Researcher: The target is the clostridial sporulation protein YabP, or possibly one domain of it: MEDKMGECVLSLINREKMQITGVNNVASYDEAEIVIQTVLGILVVKGAGMHITNLNLEDGNLTVDGYINKLEFSEDKGAKLRDKSKGIFSRLIR

The starting binder is a nanobody, numbered sequentially along its chain: QVQLQESGGGLVQAGGSLRLSCAASERLSSILAVGWFRQAPGREREFLAQIYIRVGSTYYAESVKDRTTISRDNAKNTVYLEMNNLNADDTGIYFCAAITIGLGRPGGLLLYWGQGTQVTVSS

Predicted starting complex, target first:
């Protein structure tokens, strides 16, 4: 039961800084799109010039600086990531 | 910068098992994922298994999933690969790799490889 997982809190400051808790994994990352696996599902962050400036995977926290255009919890991306026989290495190495 | 050191390779008899270790120079909590690969002479490097460090979720190549286990021990900064029922086709150099998050600019996913450890399966 995922209900015993930690809390996921998202703070967006001036659409230039975003702080996230409850982060389990980062599935992809570039300046235009960051895909984050959280305790509440897959969060897709879209924008421009985005960079992760602080990361604590032990506590599940990360900070993104940059112009932030869209935040979306995506059931579709979650299903695709879970159902693939390959993981993050297959996407990175090809 | 992450440095990875594989150990546990060597000569193994067919039908036996291997247990490889991948020791990381950084705390595992700073690493997003670790994977194991192998390369036989004259062949391309082949993915075997991966583990996401924080939650422990795993993925395996279909060809080895029935006899392979990847696991982690955060206290020892080490990821393990176990493989049973070895045969001559399992001979090769085994590599661990780590993915981390690059902070600041330029950002992105950063990939680090170990030096590799030789596994030779004899009959």
């Amino acid at each position: 039961m995922e209900d015993k997982m930690g809390e996921c809190v998202l703070s967006l400051i001036n659409r230039e800084k975003m702080q996230i808790t409850g982060v389990n994994n980062v599935a992809s990352y570039d300046e235009a799109e960051i895909v984050i696996q959280t305790v509440l599902g897959i969060l897709v962050v879209k924008g421009a010039g985005m960079h992760i400036t602080n990361l604590n995977l032990e506590d599940g926290n990360l900070t993104v600086d940059g112009y932030i255009n869209k935040l979306e919890f995506s059931e579709d991306k979650g299903a695709k990531l879970r159902d693939k026989s390959k993981g993050i290495f297959s996407r990175l190495i090809r | 910068q992450v440095q990875l050191q594989e150990s546990g390779g060597g000569l193994v008899q067919a039908g036996g098992s291997l247990r490889l270790s991948c020791a990381a120079s950084e705390r595992l909590s700073s690493i997003l994922a670790v994977g194991w690969f192998r390369q036989a002479p004259g062949r391309e490097r082949e993915f075997l298994a991966q583990i996401y460090i924080r939650v422990g979720s795993t993925y395996y190549a279909e060809s080895v999933k029935d006899r392979t286990t990847i696991s982690r021990d955060n206290a020892k900064n080490t990821v393990y690969l176990e493989m049973n029922n070895l045969n001559a086709d399992d001979t090769g150099i085994y590599f661990c790799a780590a993915i981390t998050i690059g902070l600041g600019r330029p950002g992105g996913l950063l990939l680090y490889w170990g030096q590799g450890t030789q596994v030779t399966v004899s009959s």

Where does it sit?

Modeller: It covers target strand residues around Asn24 to Tyr29 and His51 to Leu55, plus a hydrophobic patch of Ile88, Phe89, Leu92 and Ile93. All three binding loops, the CDRs, take part, along with some framework. The structures are modelled, so every effect on binding is a prediction, not a measurement. Mutations are always in the binder, and the residues they touch are the target's.

Researcher: Take L32Y+R54S+R105G. In CDR1, Leu32 touches target Asn25, Val26 and Leu57. In CDR2, Arg54 hydrogen-bonds to the backbone of Val23, Leu57 and Glu58, and in CDR3, Arg105 meets His51. What happens?

Modeller: It scores below the start, which remains the working design. No reliable placement emerges. Serine probably cannot span arginine's hydrogen bonds, though any of the three mutations could be responsible.

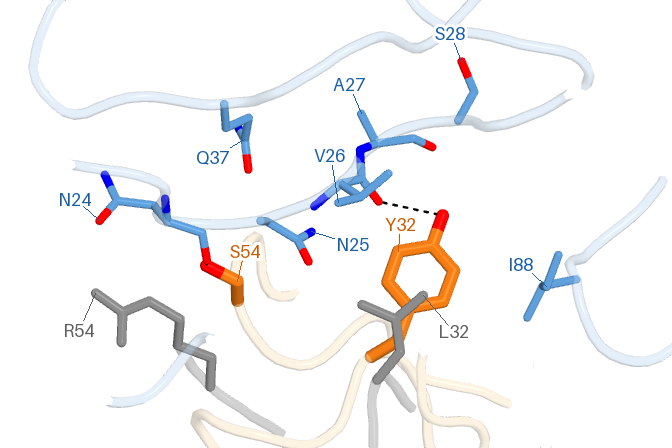
L32Y and R54S near target Asn24, Asn25 and Val26, with old side chains gray, new ones orange and target residues blue. Throughout, dashed lines are the polar contacts of just the one model drawn; a bond that most other predictions lack is treated as absent in the text.

Researcher: What about R27V+Y59R+A97L+I99P? Arg27 in CDR1 forms a salt bridge with target Glu58, and Tyr59 in CDR2 grazes Arg82 and Ser85 to Gly87. In CDR3, Ala97 touches Phe89, while Ile99 touches Ile88, Phe89 and Leu92.

Modeller: This is computed to be favorable and becomes the working design. Arg59 lies against target Arg82 and Gly87 and hydrogen-bonds to the Ser85 backbone. Pro99 keeps Ile88 and Phe89, Leu97 only brushes Phe89, and Val27 has no lasting partner. Arginine's reach and proline's rigidity may both help, and the set can evidently spare the salt bridge.

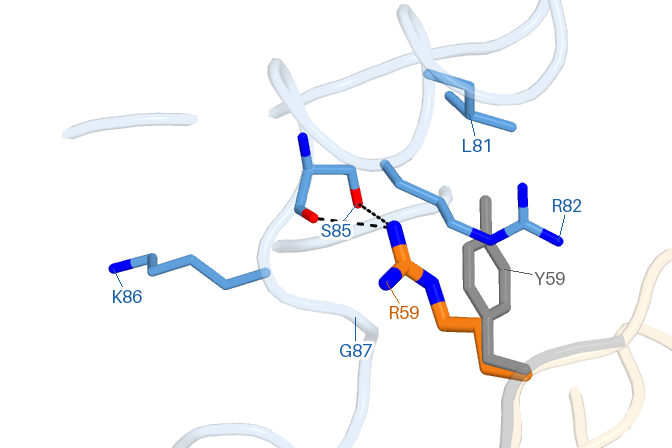
Y59R beside target Arg82, Ser85, Lys86 and Gly87.

Researcher: Consider A33L+Y52L+V55T+R59Y. Ala33 in CDR1 skims target Ile88 and Phe89. In CDR2, Tyr52 touches Asn25 and hydrogen-bonds to the Ala27 and Ile88 backbones, Val55 meets Asn24 and Asn25, and Arg59 holds Ser85.

Modeller: It scores far below the working design, with no dependable pose. Leucine cannot make tyrosine's side-chain hydrogen bonds, so together with losing Arg59 this may loosen CDR2's hold.

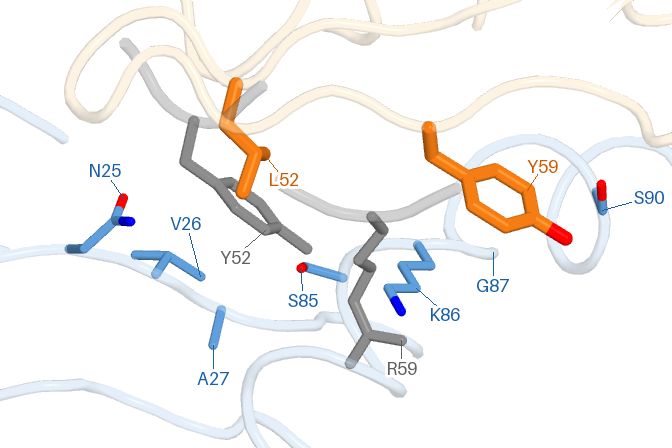
Y52L and R59Y with target Asn25, Ala27, Ser85 and Gly87.

Researcher: And S29I+G107R+L111Y? Ser29 in CDR1 hardly reaches target Glu58. In CDR3, Gly107 hydrogen-bonds through its backbone to Tyr29, Met50 and Arg91, while Leu111 touches Phe89 and Leu92 and shares a backbone hydrogen bond with Ile93.

Modeller: The combination scores above the working design and replaces it. Tyr111 keeps Phe89 and Leu92 and hydrogen-bonds to the Ile88 backbone. Arg107 rests against His51, and Ile29 finds no stable contact. Binder Leu103 also gains Asn54, and Leu109 a backbone hydrogen bond to Arg91. Tyrosine plausibly suits a hydrophobic patch with an accessible backbone, but its share is not isolated.

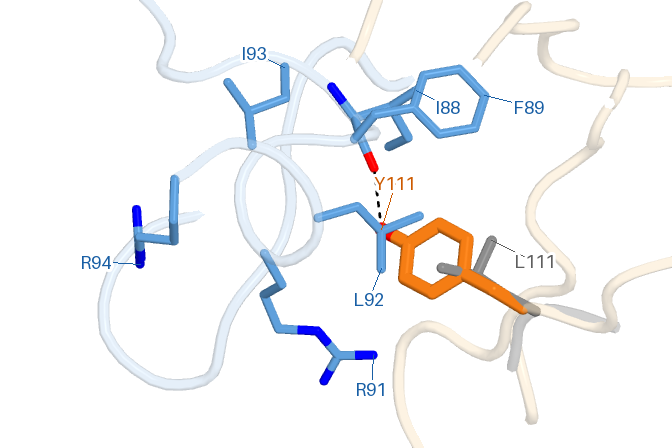
L111Y among target Ile88, Phe89, Leu92 and Ile93.

Researcher: How does R59T+R107A+G108I fare? Arg59 now hydrogen-bonds to target Arg82 and Ser85, Arg107 touches His51, and Gly108 grazes Tyr29.

Modeller: It is computed to be strongly unfavorable. Thr59 scarcely reaches Arg82, Ile108 still only grazes Tyr29, and binder Leu109 loses its bond to Arg91. Ala107 touches Tyr29, Asp30, Glu31 and His51, so more neighbors need not mean a better design. Threonine is probably too short to replace Arg59's hydrogen bonds.

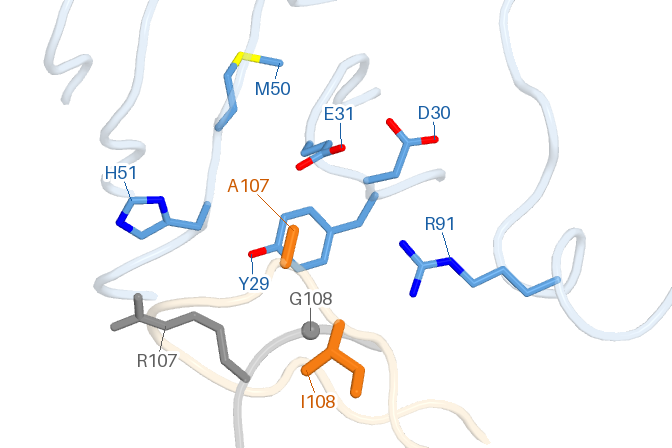
R107A and G108I near target Tyr29, Asp30, Glu31 and His51.

Researcher: Next is L32Y+L97P+I101V. Leu32 sits against target Val26 and Ile88, Leu97 against Phe89, and Ile101 in CDR3 against Tyr29 and Ile52.

Modeller: That scores well below the working design, and its placement is uncertain. Tyrosine may crowd position 32, proline may disturb the strand entering CDR3, and valine offers less hydrophobic surface.

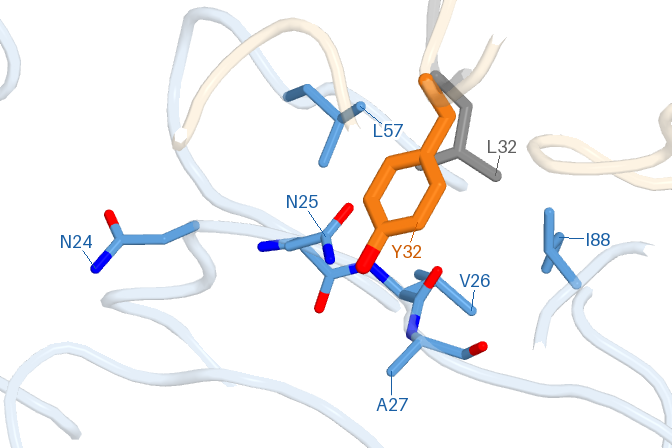
L32Y near target Asn25, Val26, Leu57 and Ile88.

Researcher: What of R59Y+P99G+G102R? Arg59 bonds to target Arg82 and Ser85, Pro99 covers Ile88 and Phe89, and Gly102 just brushes Ile52.

Modeller: The set is computed to be very unfavorable, without a trustworthy pose. Glycine removes proline's packing surface and frees the backbone, which could unsettle CDR3. Arg59's bonding group is gone as well.

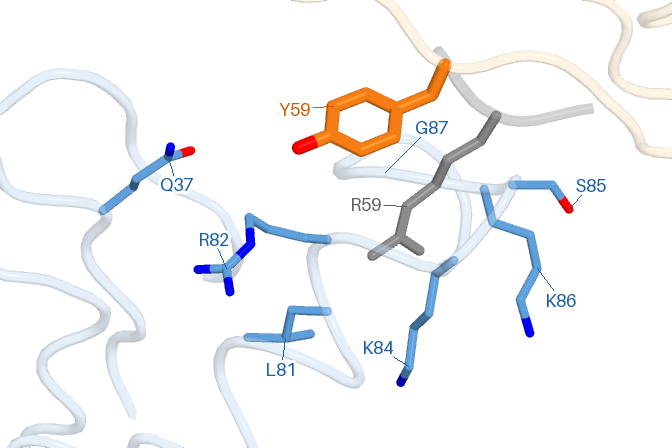
R59Y with target Arg82, Ser85, Lys86 and Gly87.

Researcher: L103T+L109P+Y111P lies wholly in CDR3. Leu103 touches target Ile52, Thr53 and Asn54. Leu109 touches Tyr29 and Ile88 and bonds to Arg91, and Tyr111 engages Ile88, Phe89 and Leu92. The result?

Modeller: It scores far below the working design, and no convincing complex forms. Threonine gives up hydrophobic bulk, Tyr111's aromatic ring disappears, and two added prolines could bend the loop away from the target.

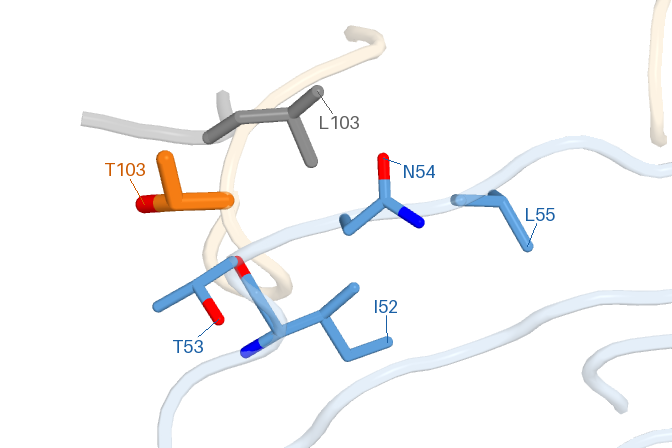
L103T beside target Ile52, Thr53, Asn54 and Leu55.

Researcher: L97A+R107G+Y111L restores three starting residues. Leu97 touches target Phe89, Arg107 touches His51, and Tyr111 bonds to Ile88 beside Phe89 and Leu92. Does that matter?

Modeller: The reversal is computed to be strongly unfavorable. Gly107 recovers backbone bonds to Met50 and Arg91, but Ala97 only skims Phe89. Leu111 keeps Phe89 and Leu92 without the Ile88 bond, and binder Leu109 loses its Arg91 bond. The three larger residues seem valuable as a group, so they stay.

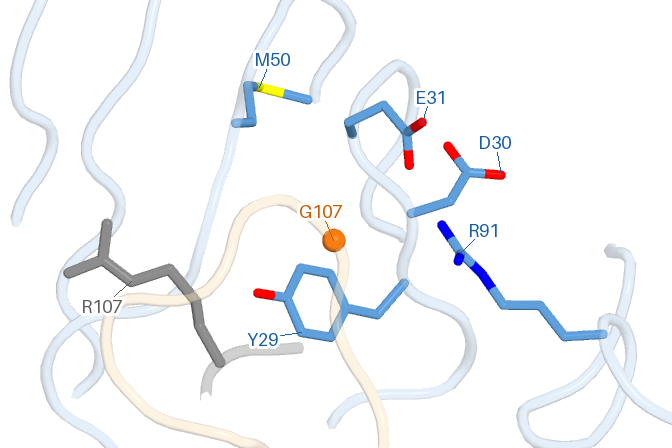
R107G near target Tyr29, Met50 and Arg91.

Researcher: How about R107K+L109M+L110I? Arg107 meets target His51, Leu109 meets Tyr29, Ile88 and Arg91, and Leu110 has no consistent partner.

Modeller: Though chemically conservative, it scores far below the working design. Lys107 leaves His51 and grazes Arg91. Met109 keeps Tyr29 and Ile88 but lacks the Arg91 bond, and Ile110 remains unengaged. Binder Arg59 also loses one bond to Ser85. Positive charge alone may not suffice at 107, although these modest shifts do not fully explain the drop.

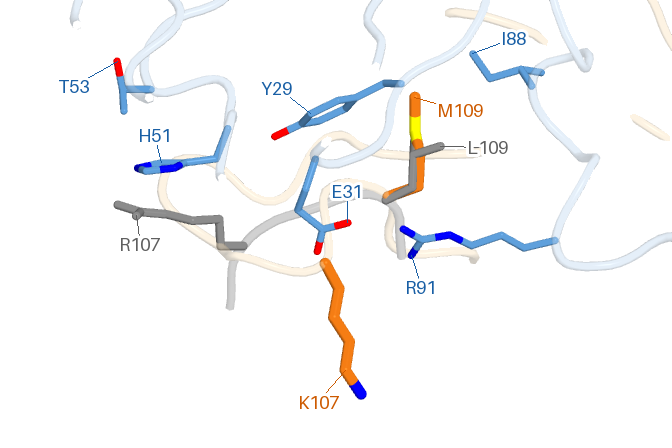
L109M and R107K with target Tyr29, His51, Ile88 and Arg91.

Researcher: Take Y52F+P99A+L103I+L109D. Tyr52 bonds to target Ala27 and Ile88, Pro99 touches Ile88 and Phe89, Leu103 lies along Ile52 to Asn54, and Leu109 touches Tyr29 and Ile88.

Modeller: These are computed to be highly unfavorable together, and the pose is unresolved. Phenylalanine lacks tyrosine's hydrogen-bonding hydroxyl, and aspartate would put a charge against hydrophobic neighbors. Either could be costly.

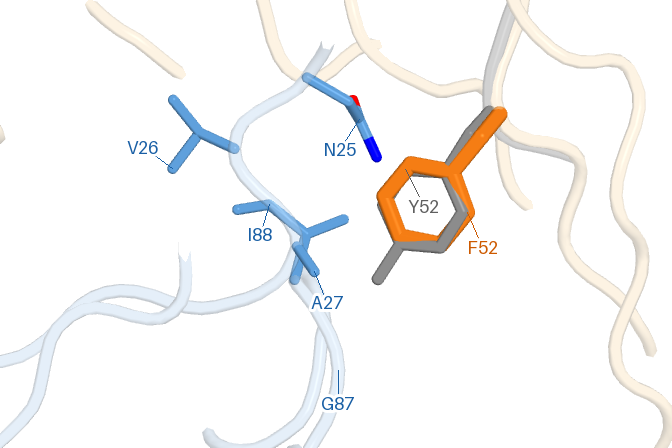
Y52F near target Asn25, Ala27 and Ile88.

Researcher: And V34F+Q50M+R107L? Val34 in CDR1 is marginally in touch with target Phe89, Gln50 in CDR2 rests against it, and Arg107 meets His51.

Modeller: It scores well below the working design, with no reliable placement. Adding hydrophobic residues around Phe89 is no guarantee of a fit. Position 34 usually points into a nanobody's core, where phenylalanine might be too bulky.

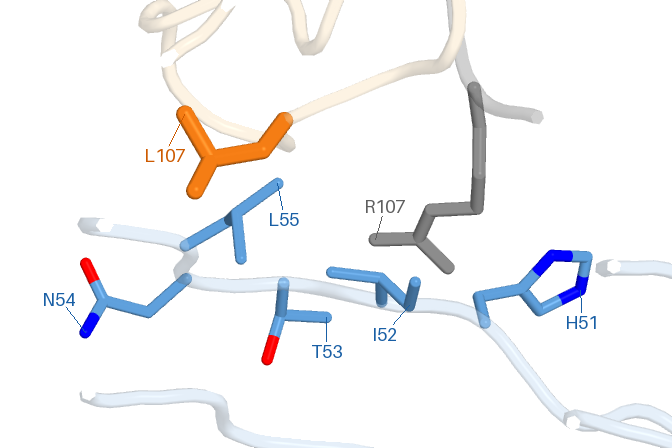
R107L beside target His51, Ile52 and Thr53.

Researcher: What follows from G35R+Y52G+L109A? Gly35 in CDR1 grazes target Phe89, Tyr52 links Ala27 and Ile88, and Leu109 touches Tyr29 and Ile88.

Modeller: The outcome is computed to be strongly unfavorable, and the binder has no settled position. Two side chains covering Ile88 are cut away, while arginine probably brings unwelcome bulk and charge toward Phe89.

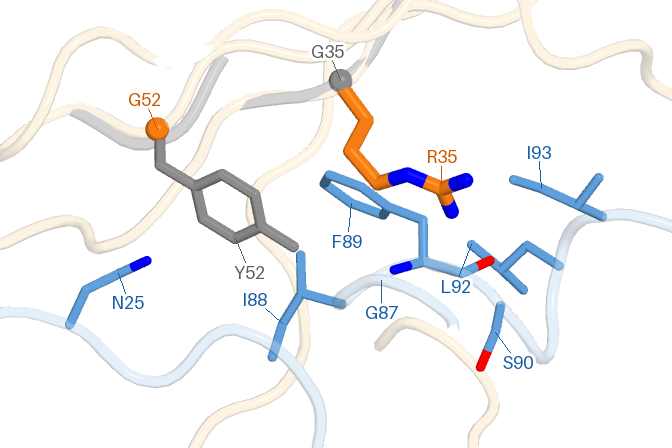
Y52G and G35R near target Asn25, Ile88, Phe89 and Leu92.

Researcher: Consider L32Y+Y52F+V55A+T58V. Leu32 touches target Val26 and Ile88, Tyr52 bonds to Ala27 and Ile88, Val55 meets Asn24 and Asn25, and Thr58 in CDR2 makes no lasting contact.

Modeller: This scores far below the working design and yields no dependable pose. Enlarging position 32 while trimming 52 and 55 may spoil the fit along the target's Asn24 to Ala27 strand.

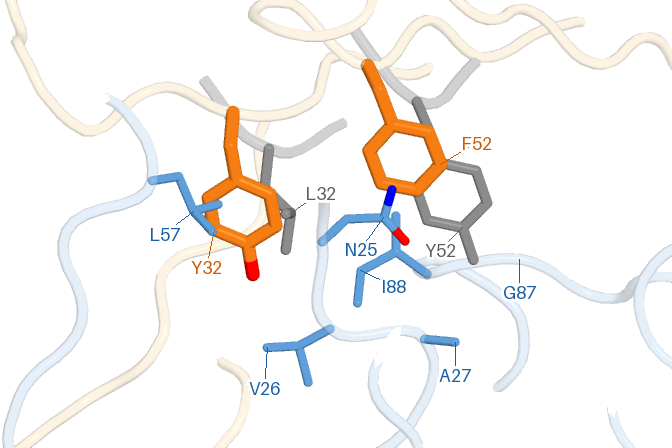
Y52F and L32Y with target Asn25, Val26, Ala27 and Ile88.

Researcher: L32Y+Y52F+R59N+P99S shares two of those mutations. It also replaces Arg59, bonded to target Arg82 and Ser85, and Pro99, against Ile88 and Phe89. How does it do?

Modeller: It too is computed to be very unfavorable, with an uncertain pose. Asparagine can hydrogen-bond but lacks arginine's reach, and serine is a polar neighbor for Phe89. Since Tyr32 and Phe52 never appear alone, their individual costs remain unknown.

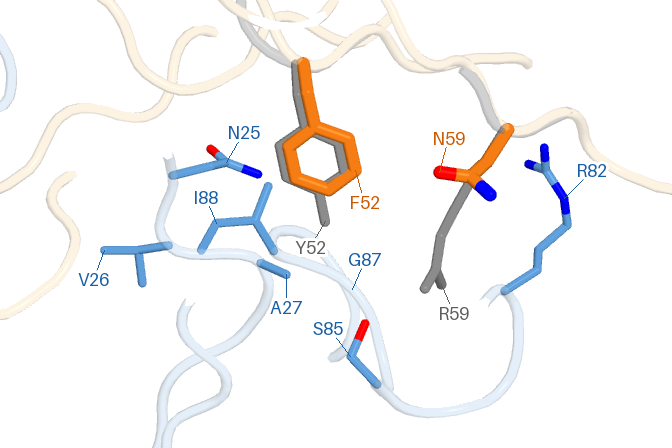
R59N and Y52F near target Ala27, Arg82, Ser85 and Ile88.

Researcher: What about Y52W+G102N+L109P? Tyr52 bonds to target Ala27 and Ile88, Gly102 skims Ile52, and Leu109 engages Tyr29, Ile88 and Arg91.

Modeller: It scores far below the working design. Trp52 keeps Asn25 and the Ala27 bond and reaches Leu81, but loses Ile88. Pro109 preserves leucine's contacts, while Asn102 has no stable partner. Binder Arg107 also leaves His51. Tryptophan's larger ring may be unable to link the two target segments as tyrosine does.

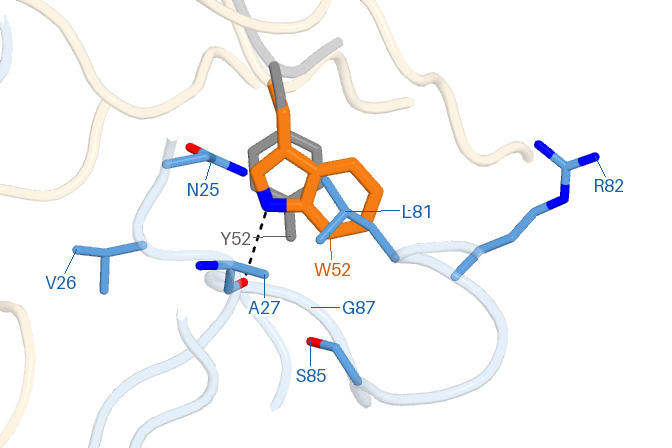
Y52W beside target Asn25, Ala27 and Leu81.

Researcher: And Y52W+V55N+L103M+L109Y? Besides Tyr52 at target Ala27 and Ile88, this changes Val55 at Asn24 and Asn25, Leu103 at Ile52 to Asn54, and Leu109 at Tyr29 and Ile88.

Modeller: The combination is computed to be strongly unfavorable, with no credible placement. Larger rings at both 52 and 109 might crowd Ile88, but that cannot be confirmed without a pose.

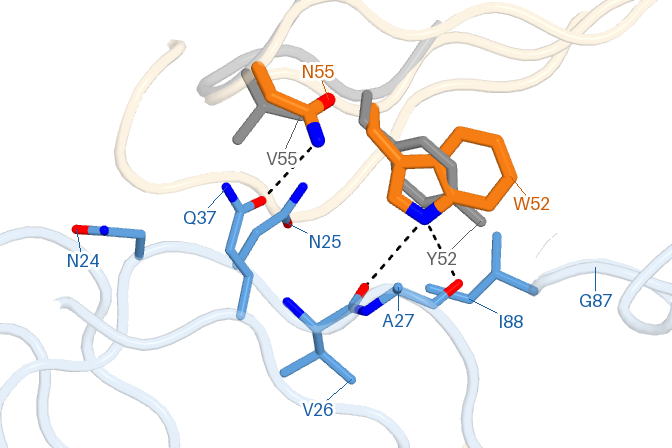
Y52W and V55N near target Asn24, Asn25, Ala27 and Ile88.

Researcher: How does R54S+R59L+L97Y compare? Arg54 now touches target Leu57, Arg59 bonds to Arg82 and Ser85, and Leu97 meets Phe89.

Modeller: It scores well below the working design, and its pose is unreliable. Leucine's side chain cannot supply Arg59's hydrogen bonds, and tyrosine may be too large beside Phe89.

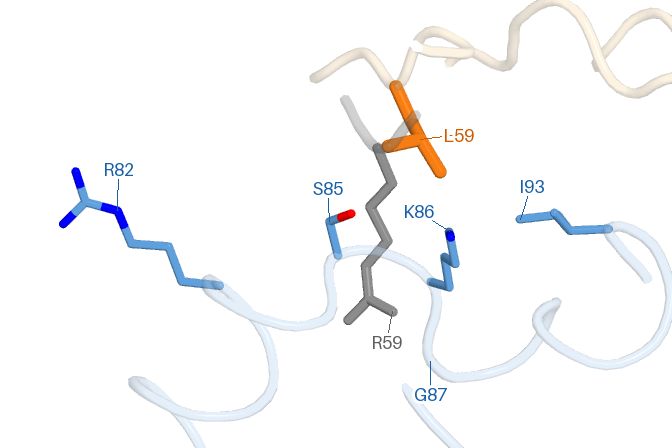
R59L with target Arg82, Ser85 and Gly87.

Researcher: Take Y52F+I101L+G102S+L109Y. Tyr52 bonds to target Ala27 and Ile88, Ile101 touches Tyr29 and Ile52, Gly102 brushes Ile52, and Leu109 touches Tyr29 and Ile88.

Modeller: This is computed to be highly unfavorable, with no clear pose. Reshaping both residues against target Tyr29 may disrupt their fit, and the hydroxyl at binder position 52 is missing again.

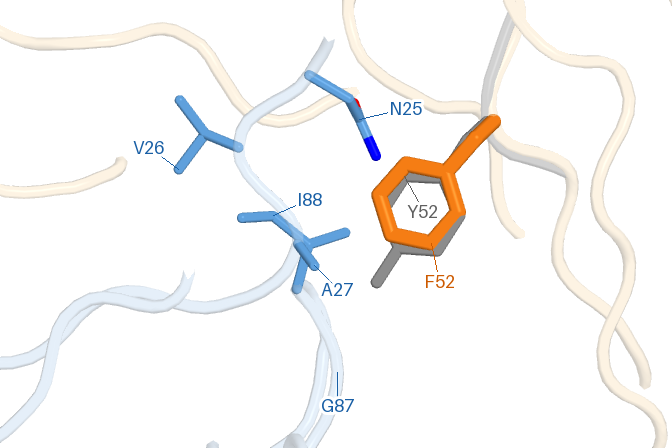
Y52F beside target Asn25, Ala27, Gly87 and Ile88.

Researcher: Which design comes out best overall?

Modeller: The working design, carrying R27V+S29I+Y59R+A97L+I99P+G107R+L111Y. It scores far above the start, with moderate confidence in its predicted interface. Its sequence is: QVQLQESGGGLVQAGGSLRLSCAASEVLISILAVGWFRQAPGREREFLAQIYIRVGSTRYAESVKDRTTISRDNAKNTVYLEMNNLNADDTGIYFCLAPTIGLGRPRGLLYYWGQGTQVTVSS

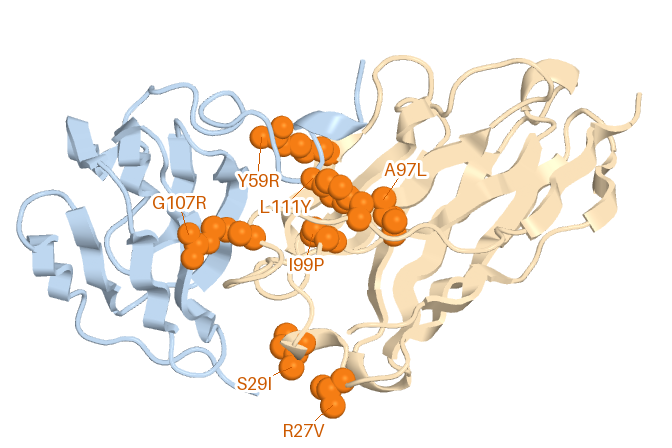
The final complex, with the target pale blue, the binder pale orange and side chains differing from the start as orange spheres.

Researcher: What does this target want from a binder?

Modeller: The predictions favor hydrophobic coverage of target Ile88, Phe89 and Leu92, shared among binder Leu32, Phe37, Leu97, Pro99, Leu109 and Tyr111. They favor aliphatic residues at binder 101 and 103 against target Tyr29 and Ile52 to Asn54, and arginine at 107 beside His51. They also favor side chains that reach the target's backbone: Tyr52 to Ala27 and Ile88, Arg59 to Arg82 and Ser85, and Tyr111 to Ile88.

They disfavor designs that replace Tyr52 or Arg59, put charge against the hydrophobic patch, or enlarge position 32 or 34. Even conservative swaps can accompany large predicted losses. Because the mutations all come in groups, these preferences are inferences about combinations, and no single residue's contribution is established.